A binding site made of loops, with arginines set among exposed hydrophobic side chains, poses a double problem: a partner must cover the nonpolar surface while accommodating charged and backbone groups that would otherwise bond to water. The site considered here belongs to a bacterial phosphoesterase, and the binder is a nanobody.

Target sequence: MRIGIISDTHGLLRPEAVERLAGVQHIIHAGDIGRPDVISELRRIAPVTAVRGNIDRDEWAAGYPQTELVKLGDRFFYVLHNIAELDLDPVAAGIDVVVSGHSHQPKIETVDGVVYLNPGSAGPRRFSLPIALATLDLGGKALRPCIVSLDSRSL

Starting nanobody: QVQLVESGGGSVQAGGSLRLSCAASGRDFSDRAFAWFRQAPGKERENVAVIEPYDGDTYYAESVKGRFTISRDNAKNTVYLQMNSLKPEDTAVYYCAAVRPYGEDYDLASEYDYWGQGTQVTVSS

Backbone model:
């Protein structure tokens, strides 16, 4: 099972993101969605788990939680927009992966058997910040996360 | 429906500091991203700093990182640019701009809906 992980779209779903998410079995959106059409388009690819970010304030966003726990394969994913707001111990809670966004900085870090994954921002360019998403492969005994660059303007 | 008025420009010696203000009138200040752009004589307008809505994250061009700080006061509907360690290369007209956040490239002036008239900053060596 391969999972797509995307964040901080800010109302823009890039064609490159759609291409790189082709064939995933589930998509996690870690917040700052920006516009409901982003989720509708992602749902044409795979089932979507999404949380609110700090810009998701309009009436359409009320249907998205601030945090979400989802089981994919044999793994538990905890999703929140801002990692600084994490208010539980993932190890004690049996969480395998913590997914966050907000910083726009792609990062993969394993601490005490828990994978902390920020896919970066797939939305508008902000100076030298990367434009990225992530994939995570559940098809073996080890989790295989990968940051996928969408930044075509860095040529 | 949104008007932006810059102030705080002027002349300063190299190494000096200036603080620019951008007073916004109209609705929905807290919901908007704001940016400072500058245009030196004979050059294209360039983005130097962006601040996102609400408790907004900030982003900077490499040429000003560490020297300039963008901030916002949502109670006063005002955006600031603190410019420290000024260099002659910082000489330009500085513009405040506002956008609704659905643009593809916050670096591009074409993504911004509303603009101030600009304020001159001159840094002498």
């Amino acid at each position: 099972m391969r999972i797509g992980i995307i964040s901080d779209t800010h109302g823009l779903l890039r064609p490159e993101a759609v291409e790189r998410l082709a064939g995933v079995q589930h998509i996690i959106h870690a917040g700052d969605i920006g516009r409901p059409d982003v989720i509708s388009e992602l749902r044409r690819i795979a089932p979507v788990t999404a949380v609110r970010g700090n810009i998701d304030r309009d009436e359409w966003a009320a249907g998205y939680p601030q945090t979400e726990l989802v089981k994919l394969g044999d793994r538990f994913f905890y999703v929140l927009h801002n990692i600084a707001e994490l208010d539980l111990d993932p190890v004690a809670a049996g969480i395998d992966v913590v997914v966050s966004g907000h910083s726009h900085q792609p990062k993969i870090e394993t601490v005490d058997g828990v994978v902390y994954l920020n896919p970066g921002s797939a939305g508008p360019r902000r100076f030298s910040l990367p434009i990225a998403l992530a994939t995570l492969d559940l098809g073996g005994k080890a989790l295989r996360p990968c940051i996928v660059s969408l930044d075509s303007r860095s040529l | 429906q949104v008007q932006l008025v810059e102030s705080g420009g002027g002349s300063v010696q190299a190494g000096g500091s200036l603080r620019l203000s951008c007073a916004a009138s109209g609705r929905d200040f807290s919901d908007r991203a704001f940016a400072w752009f500058r245009q030196a004589p004979g050059k294209e307008r360039e983005n130097v700093a962006v601040i996102e809505p609400y408790d907004g994250d900030t982003y900077y061009a490499e040429s000003v990182k560490g020297r300039f700080t963008i901030s916002r006061d949502n109670a006063k509907n005002t955006v600031y640019l603190q410019m420290n360690s000024l260099k002659p290369e910082d000489t330009a007209v500085y513009y405040c701009a506002a956008v609704r956040p659905y643009g593809e490239d916050y670096d591009l002036a074409s993504e911004y809906d509303y603009w101030g008239q600009g304020t001159q900053v001159t840094v002498s060596s």

All structures are computed, and every statement about binding is a prediction drawn from a modeled interface, not a measurement. Residues are numbered sequentially along each chain, without an antibody scheme. Each candidate is built on and compared with the working design, the best so far.

The first candidate, Y54I in CDR2, is predicted to bind worse than the starting nanobody. The tyrosine rests against target I55 and R57, whereas the isoleucine variant cannot be placed reliably. Losing the broad ring may be responsible, but no dependable structure confirms this.

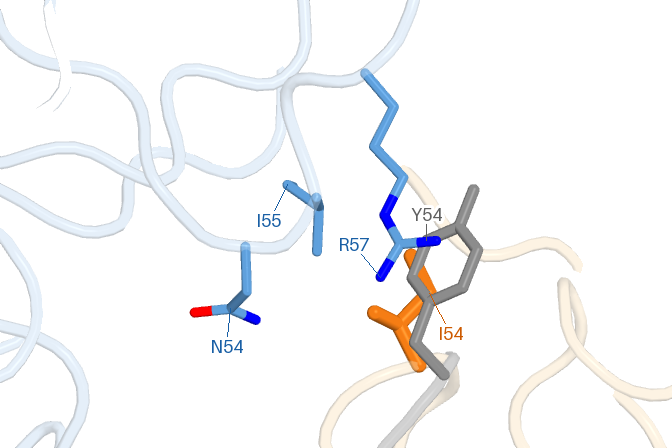
Y54I beside target N54, I55 and R57, with the old side chain in gray, the new in orange and target residues in blue. In every panel, a dashed line is a polar contact in that particular model; the text goes by what most predictions agree on, which may be fewer bonds.

D57P, also in CDR2, is disfavored by the calculation. The aspartate only grazes target H102, yet with proline the binding geometry becomes uncertain. Proline restricts the backbone and removes an amide hydrogen, so the cost may lie in the nanobody's own conformation.

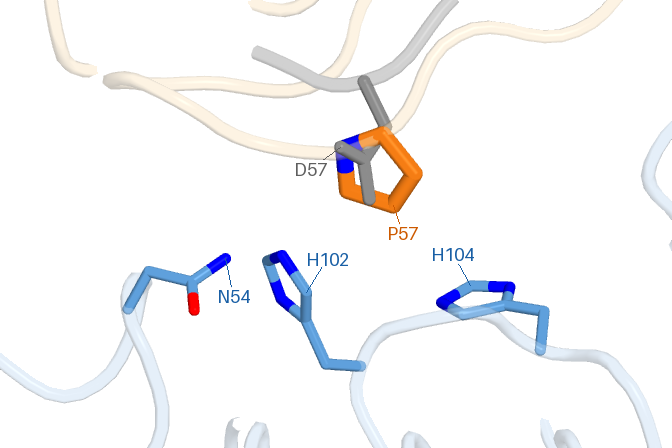
D57P with target N54, H102 and H104.

In CDR3, the D105E candidate is predicted to bind more weakly. Aspartate lies against target R125, and glutamate yields no trustworthy complex. Since the charge is conserved, the extra length is the likelier difficulty.

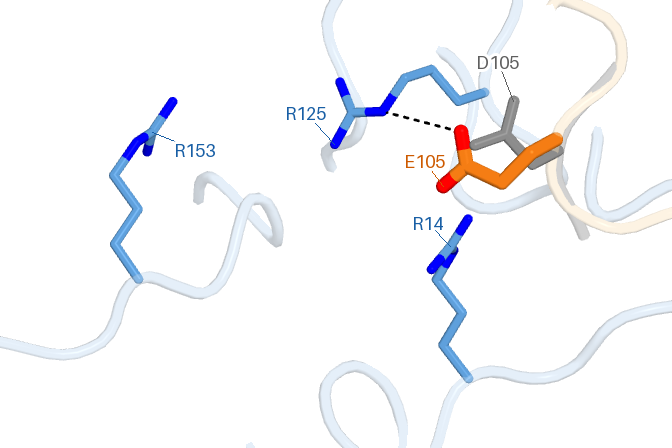
D105E with target R14, R125 and R153.

The CDR2 swap V50I is favored by the calculation and enters the working design. Both valine and isoleucine contact target F127. Isoleucine keeps the branched shape and adds one carbon, which plausibly fills the space beside the aromatic ring more completely.

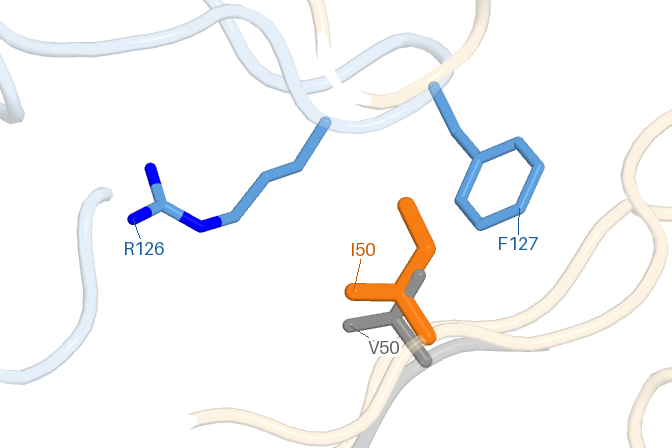
V50I with target R126 and F127.

Y54I, now tried alongside V50I, leaves predicted binding about the same and is not adopted. Isoleucine meets target I55 and R57 just as tyrosine does, so the ring appears dispensable here. The contacts do not explain why the same swap fares worse in the starting nanobody.

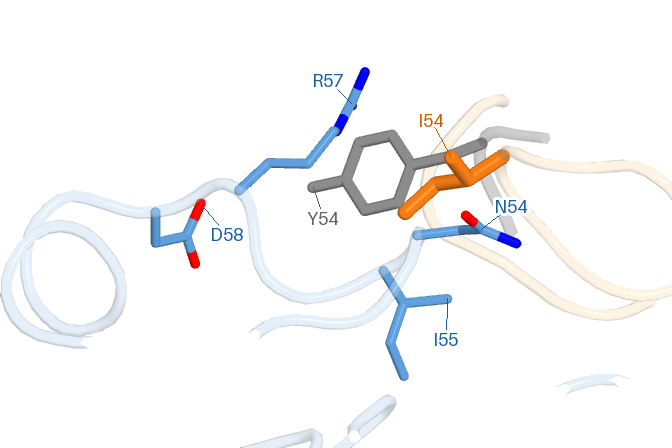
Y54I with target N54, I55, R57 and D58.

With D105S in CDR3, the prediction is essentially unchanged, and aspartate stays. In this working design the aspartate forms salt bridges with target R125 and R153, while serine merely brushes target P124 and R125. Those bridges seem to contribute little overall, perhaps because water competes for the charges.

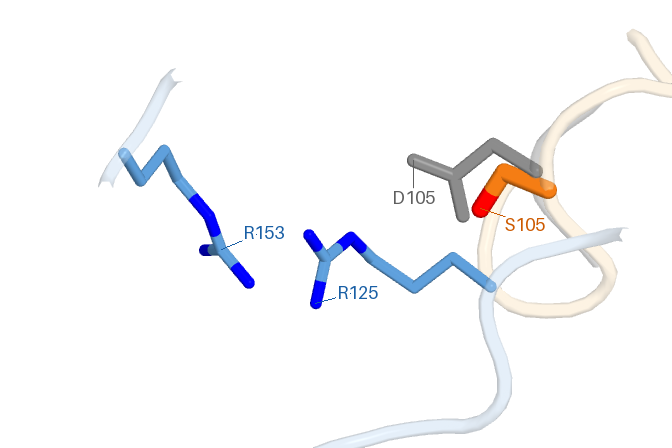
D105S with target R125 and R153.

The CDR2 candidate E52H is predicted to bind about as well as the working design and is set aside. Histidine replaces a salt bridge to target R126 with a hydrogen bond, and the nanobody shifts. Binder D55 now pairs with target R126, and binder Y54 leaves target R57 for H10 and G34, but binder N47 and I50 lose target F127. The gains and losses apparently cancel.

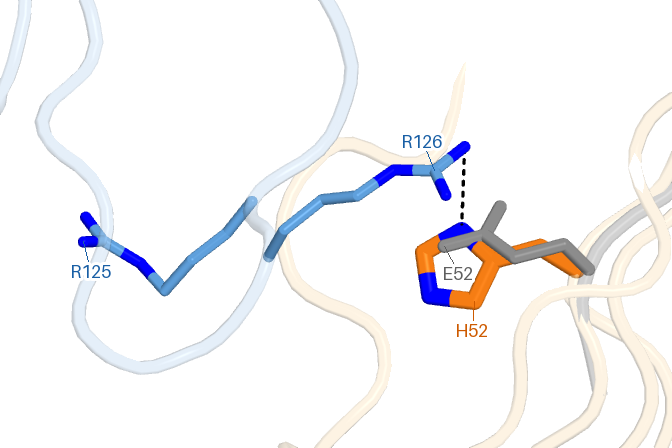
E52H with target R125 and R126, the old binder superimposed on the new pose.

D55Y, in the same loop, makes no appreciable difference to the calculation and is not kept. Aspartate hydrogen-bonds to target N54; tyrosine still touches that residue but reaches target R57 and bonds there instead. One polar contact seems to substitute for another.

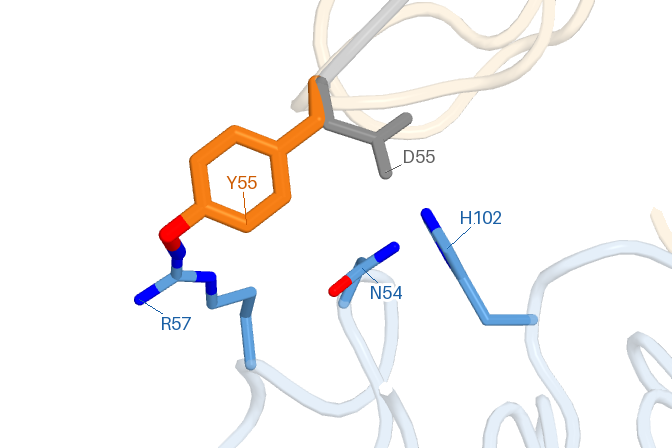
D55Y with target N54, R57 and H102.

The calculation disfavors Y106I in CDR3. Tyrosine lies against target P124 and R126, and its backbone hydrogen-bonds to that of target R125. Isoleucine retains only the R126 contact. Binder E104 and D105 find new hydrogen bonds, but contacts with target G11, L12 and N54 disappear, suggesting that the aromatic residue helps seat the wider interface.

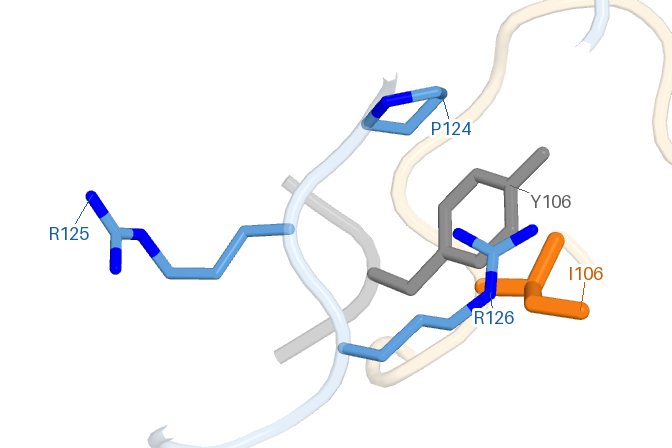
Y106I with target P124, R125 and R126.

One position along, D107K is predicted to bind far more weakly. Aspartate touches target F127 and hydrogen-bonds to its backbone, whereas the lysine variant has no convincing placement. Lysine cannot accept such a bond, and it probably brings an unwelcome positive charge toward target R125 and R126.

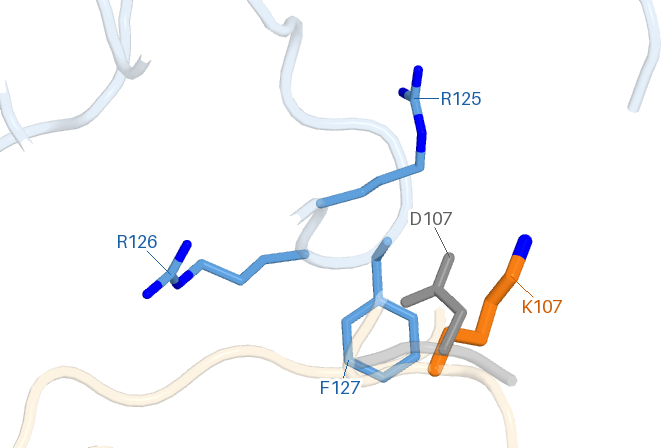
D107K with target R125, R126 and F127.

The CDR3 candidate E104P is predicted to bind more tightly and becomes the working design. Glutamate's contact with target L12 is lost, but the backbone at this position keeps its hydrogen bonds to target R14 and the main chain of R125. Proline may hold the loop in a shape suited to these bonds, reducing the cost of ordering it.

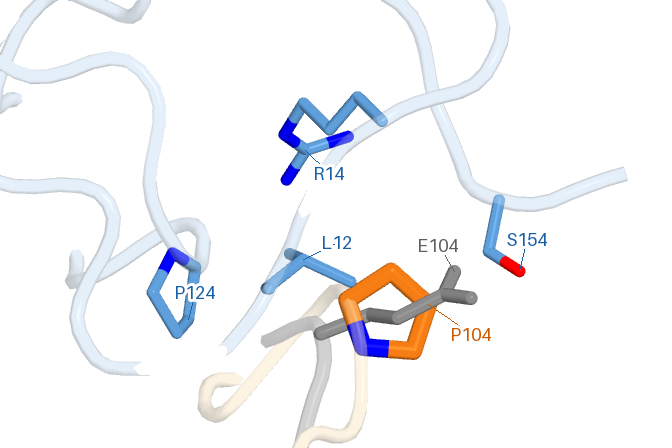
E104P with target L12, R14, P124 and S154.

Exchanging that proline for alanine, P104A, is disfavored by the calculation. Both backbone hydrogen bonds persist, so the contacts alone do not account for the difference. The result fits the inference that proline's rigidity matters, beyond simply removing glutamate.

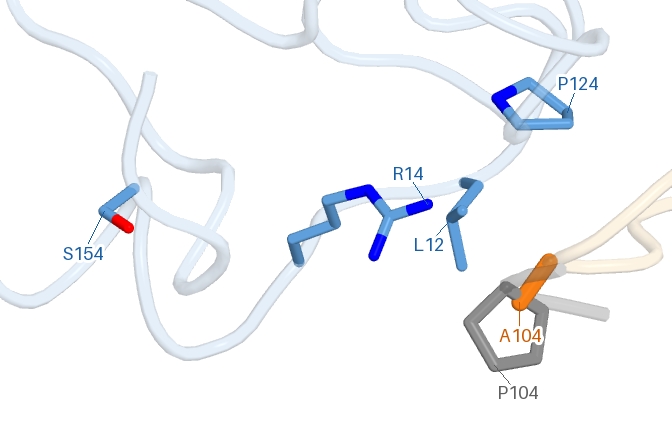
P104A with target L12, R14, P124 and S154.

At the neighboring position, D105Y is predicted to bind much worse. Aspartate forms a salt bridge with target R125, and no reliable complex emerges with tyrosine. Given that serine is tolerated and glutamate is not, limited room is a better explanation than lost charge.

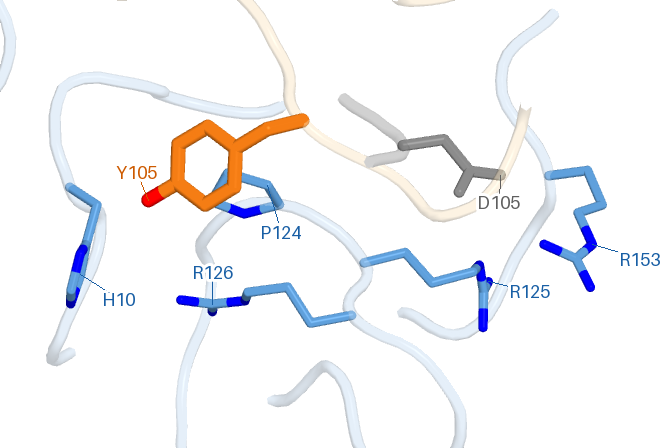
D105Y superimposed on the earlier design's pose, with target H10, P124, R125, R126 and R153.

D107N in CDR3 is favored by the calculation and joins V50I and E104P in the working design. Asparagine preserves both the contact with target F127 and the hydrogen bond to its backbone. Target R125 loses its contact with this position and its salt bridge to binder D105. No new contact explains the gain, although a neutral amide may be cheaper than a carboxylate to withdraw from water.

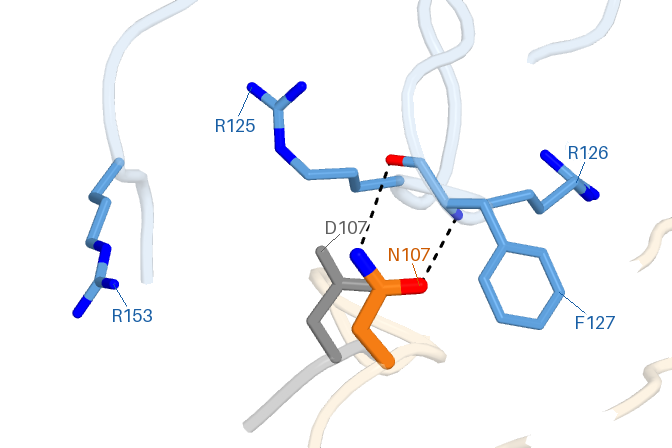
D107N with target R125, R126, F127 and R153.

Further along CDR3, E111D gives a candidate predicted to bind far worse. The glutamate has no persistent contact with the target, yet shortening it leaves the complex poorly defined. It may support the loop from within the nanobody, but the interface offers no direct explanation.

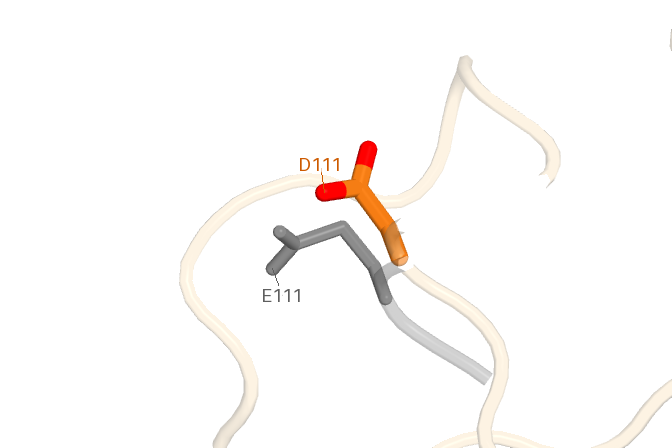
E111D, with no target residue near enough to be drawn.

A candidate combining F34M in CDR1, Y54I in CDR2 and G103A in CDR3 is predicted to bind better, and all three swaps are kept. Binder position 34 makes no lasting target contact before or after. Isoleucine inherits tyrosine's contacts with target I55 and R57, and alanine, like glycine, only skims target L12 and P124. Binder D55 also comes close to target D32, a potentially repulsive pairing. These contacts do not reveal the source of the gain, and no single swap can be credited.

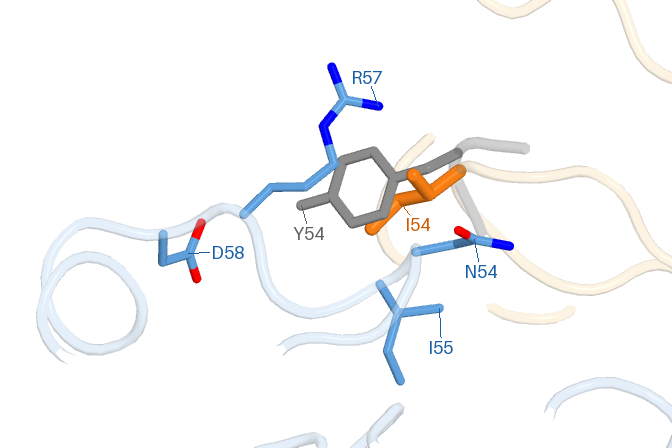
Y54I with target N54, I55, R57 and D58.

The best design overall therefore carries F34M, V50I, Y54I, G103A, E104P and D107N. It is predicted to bind far better than the starting nanobody, and its interface is modeled with confidence.

Final sequence: QVQLVESGGGSVQAGGSLRLSCAASGRDFSDRAMAWFRQAPGKERENVAIIEPIDGDTYYAESVKGRFTISRDNAKNTVYLQMNSLKPEDTAVYYCAAVRPYAPDYNLASEYDYWGQGTQVTVSS

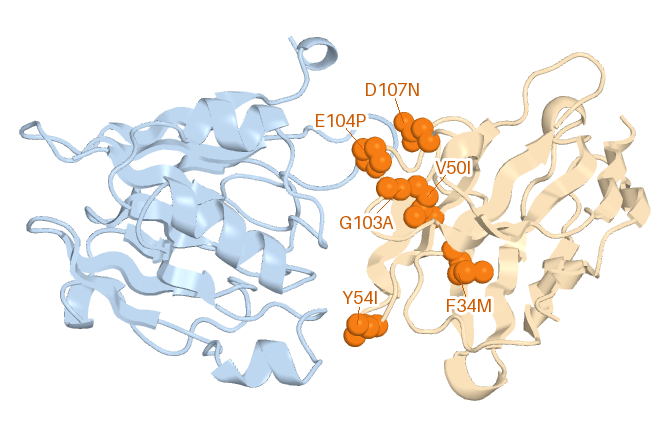
The whole final complex, with the target in pale blue, the binder in pale orange and side chains that differ from the start as orange spheres.

The predictions favor a binder that grips the target loop running from P124 to L129. Target F127 is surrounded by framework residues N47 and A61 together with binder I50, Y59 and N107, and isoleucine is preferred to valine at position 50. Binder E52 forms a salt bridge with target R126, although histidine is tolerated there, and binder Y59 hydrogen-bonds to target H104. Elsewhere, binder Y102 covers target G11 and R35, while position 54 offers nonpolar surface to target I55 and R57, through tyrosine or, depending on the other swaps present, isoleucine.

In CDR3, the calculation prefers shape and backbone hydrogen bonding to maximal negative charge, despite the target's many arginines. It favors proline at binder position 104, a short side chain at 105, tyrosine at 106 and a neutral amide at 107. It disfavors longer side chains at 105, isoleucine in place of the ring at 106, lysine at 107, and the swaps D57P and E111D, which alter residues that make little or no contact with the target.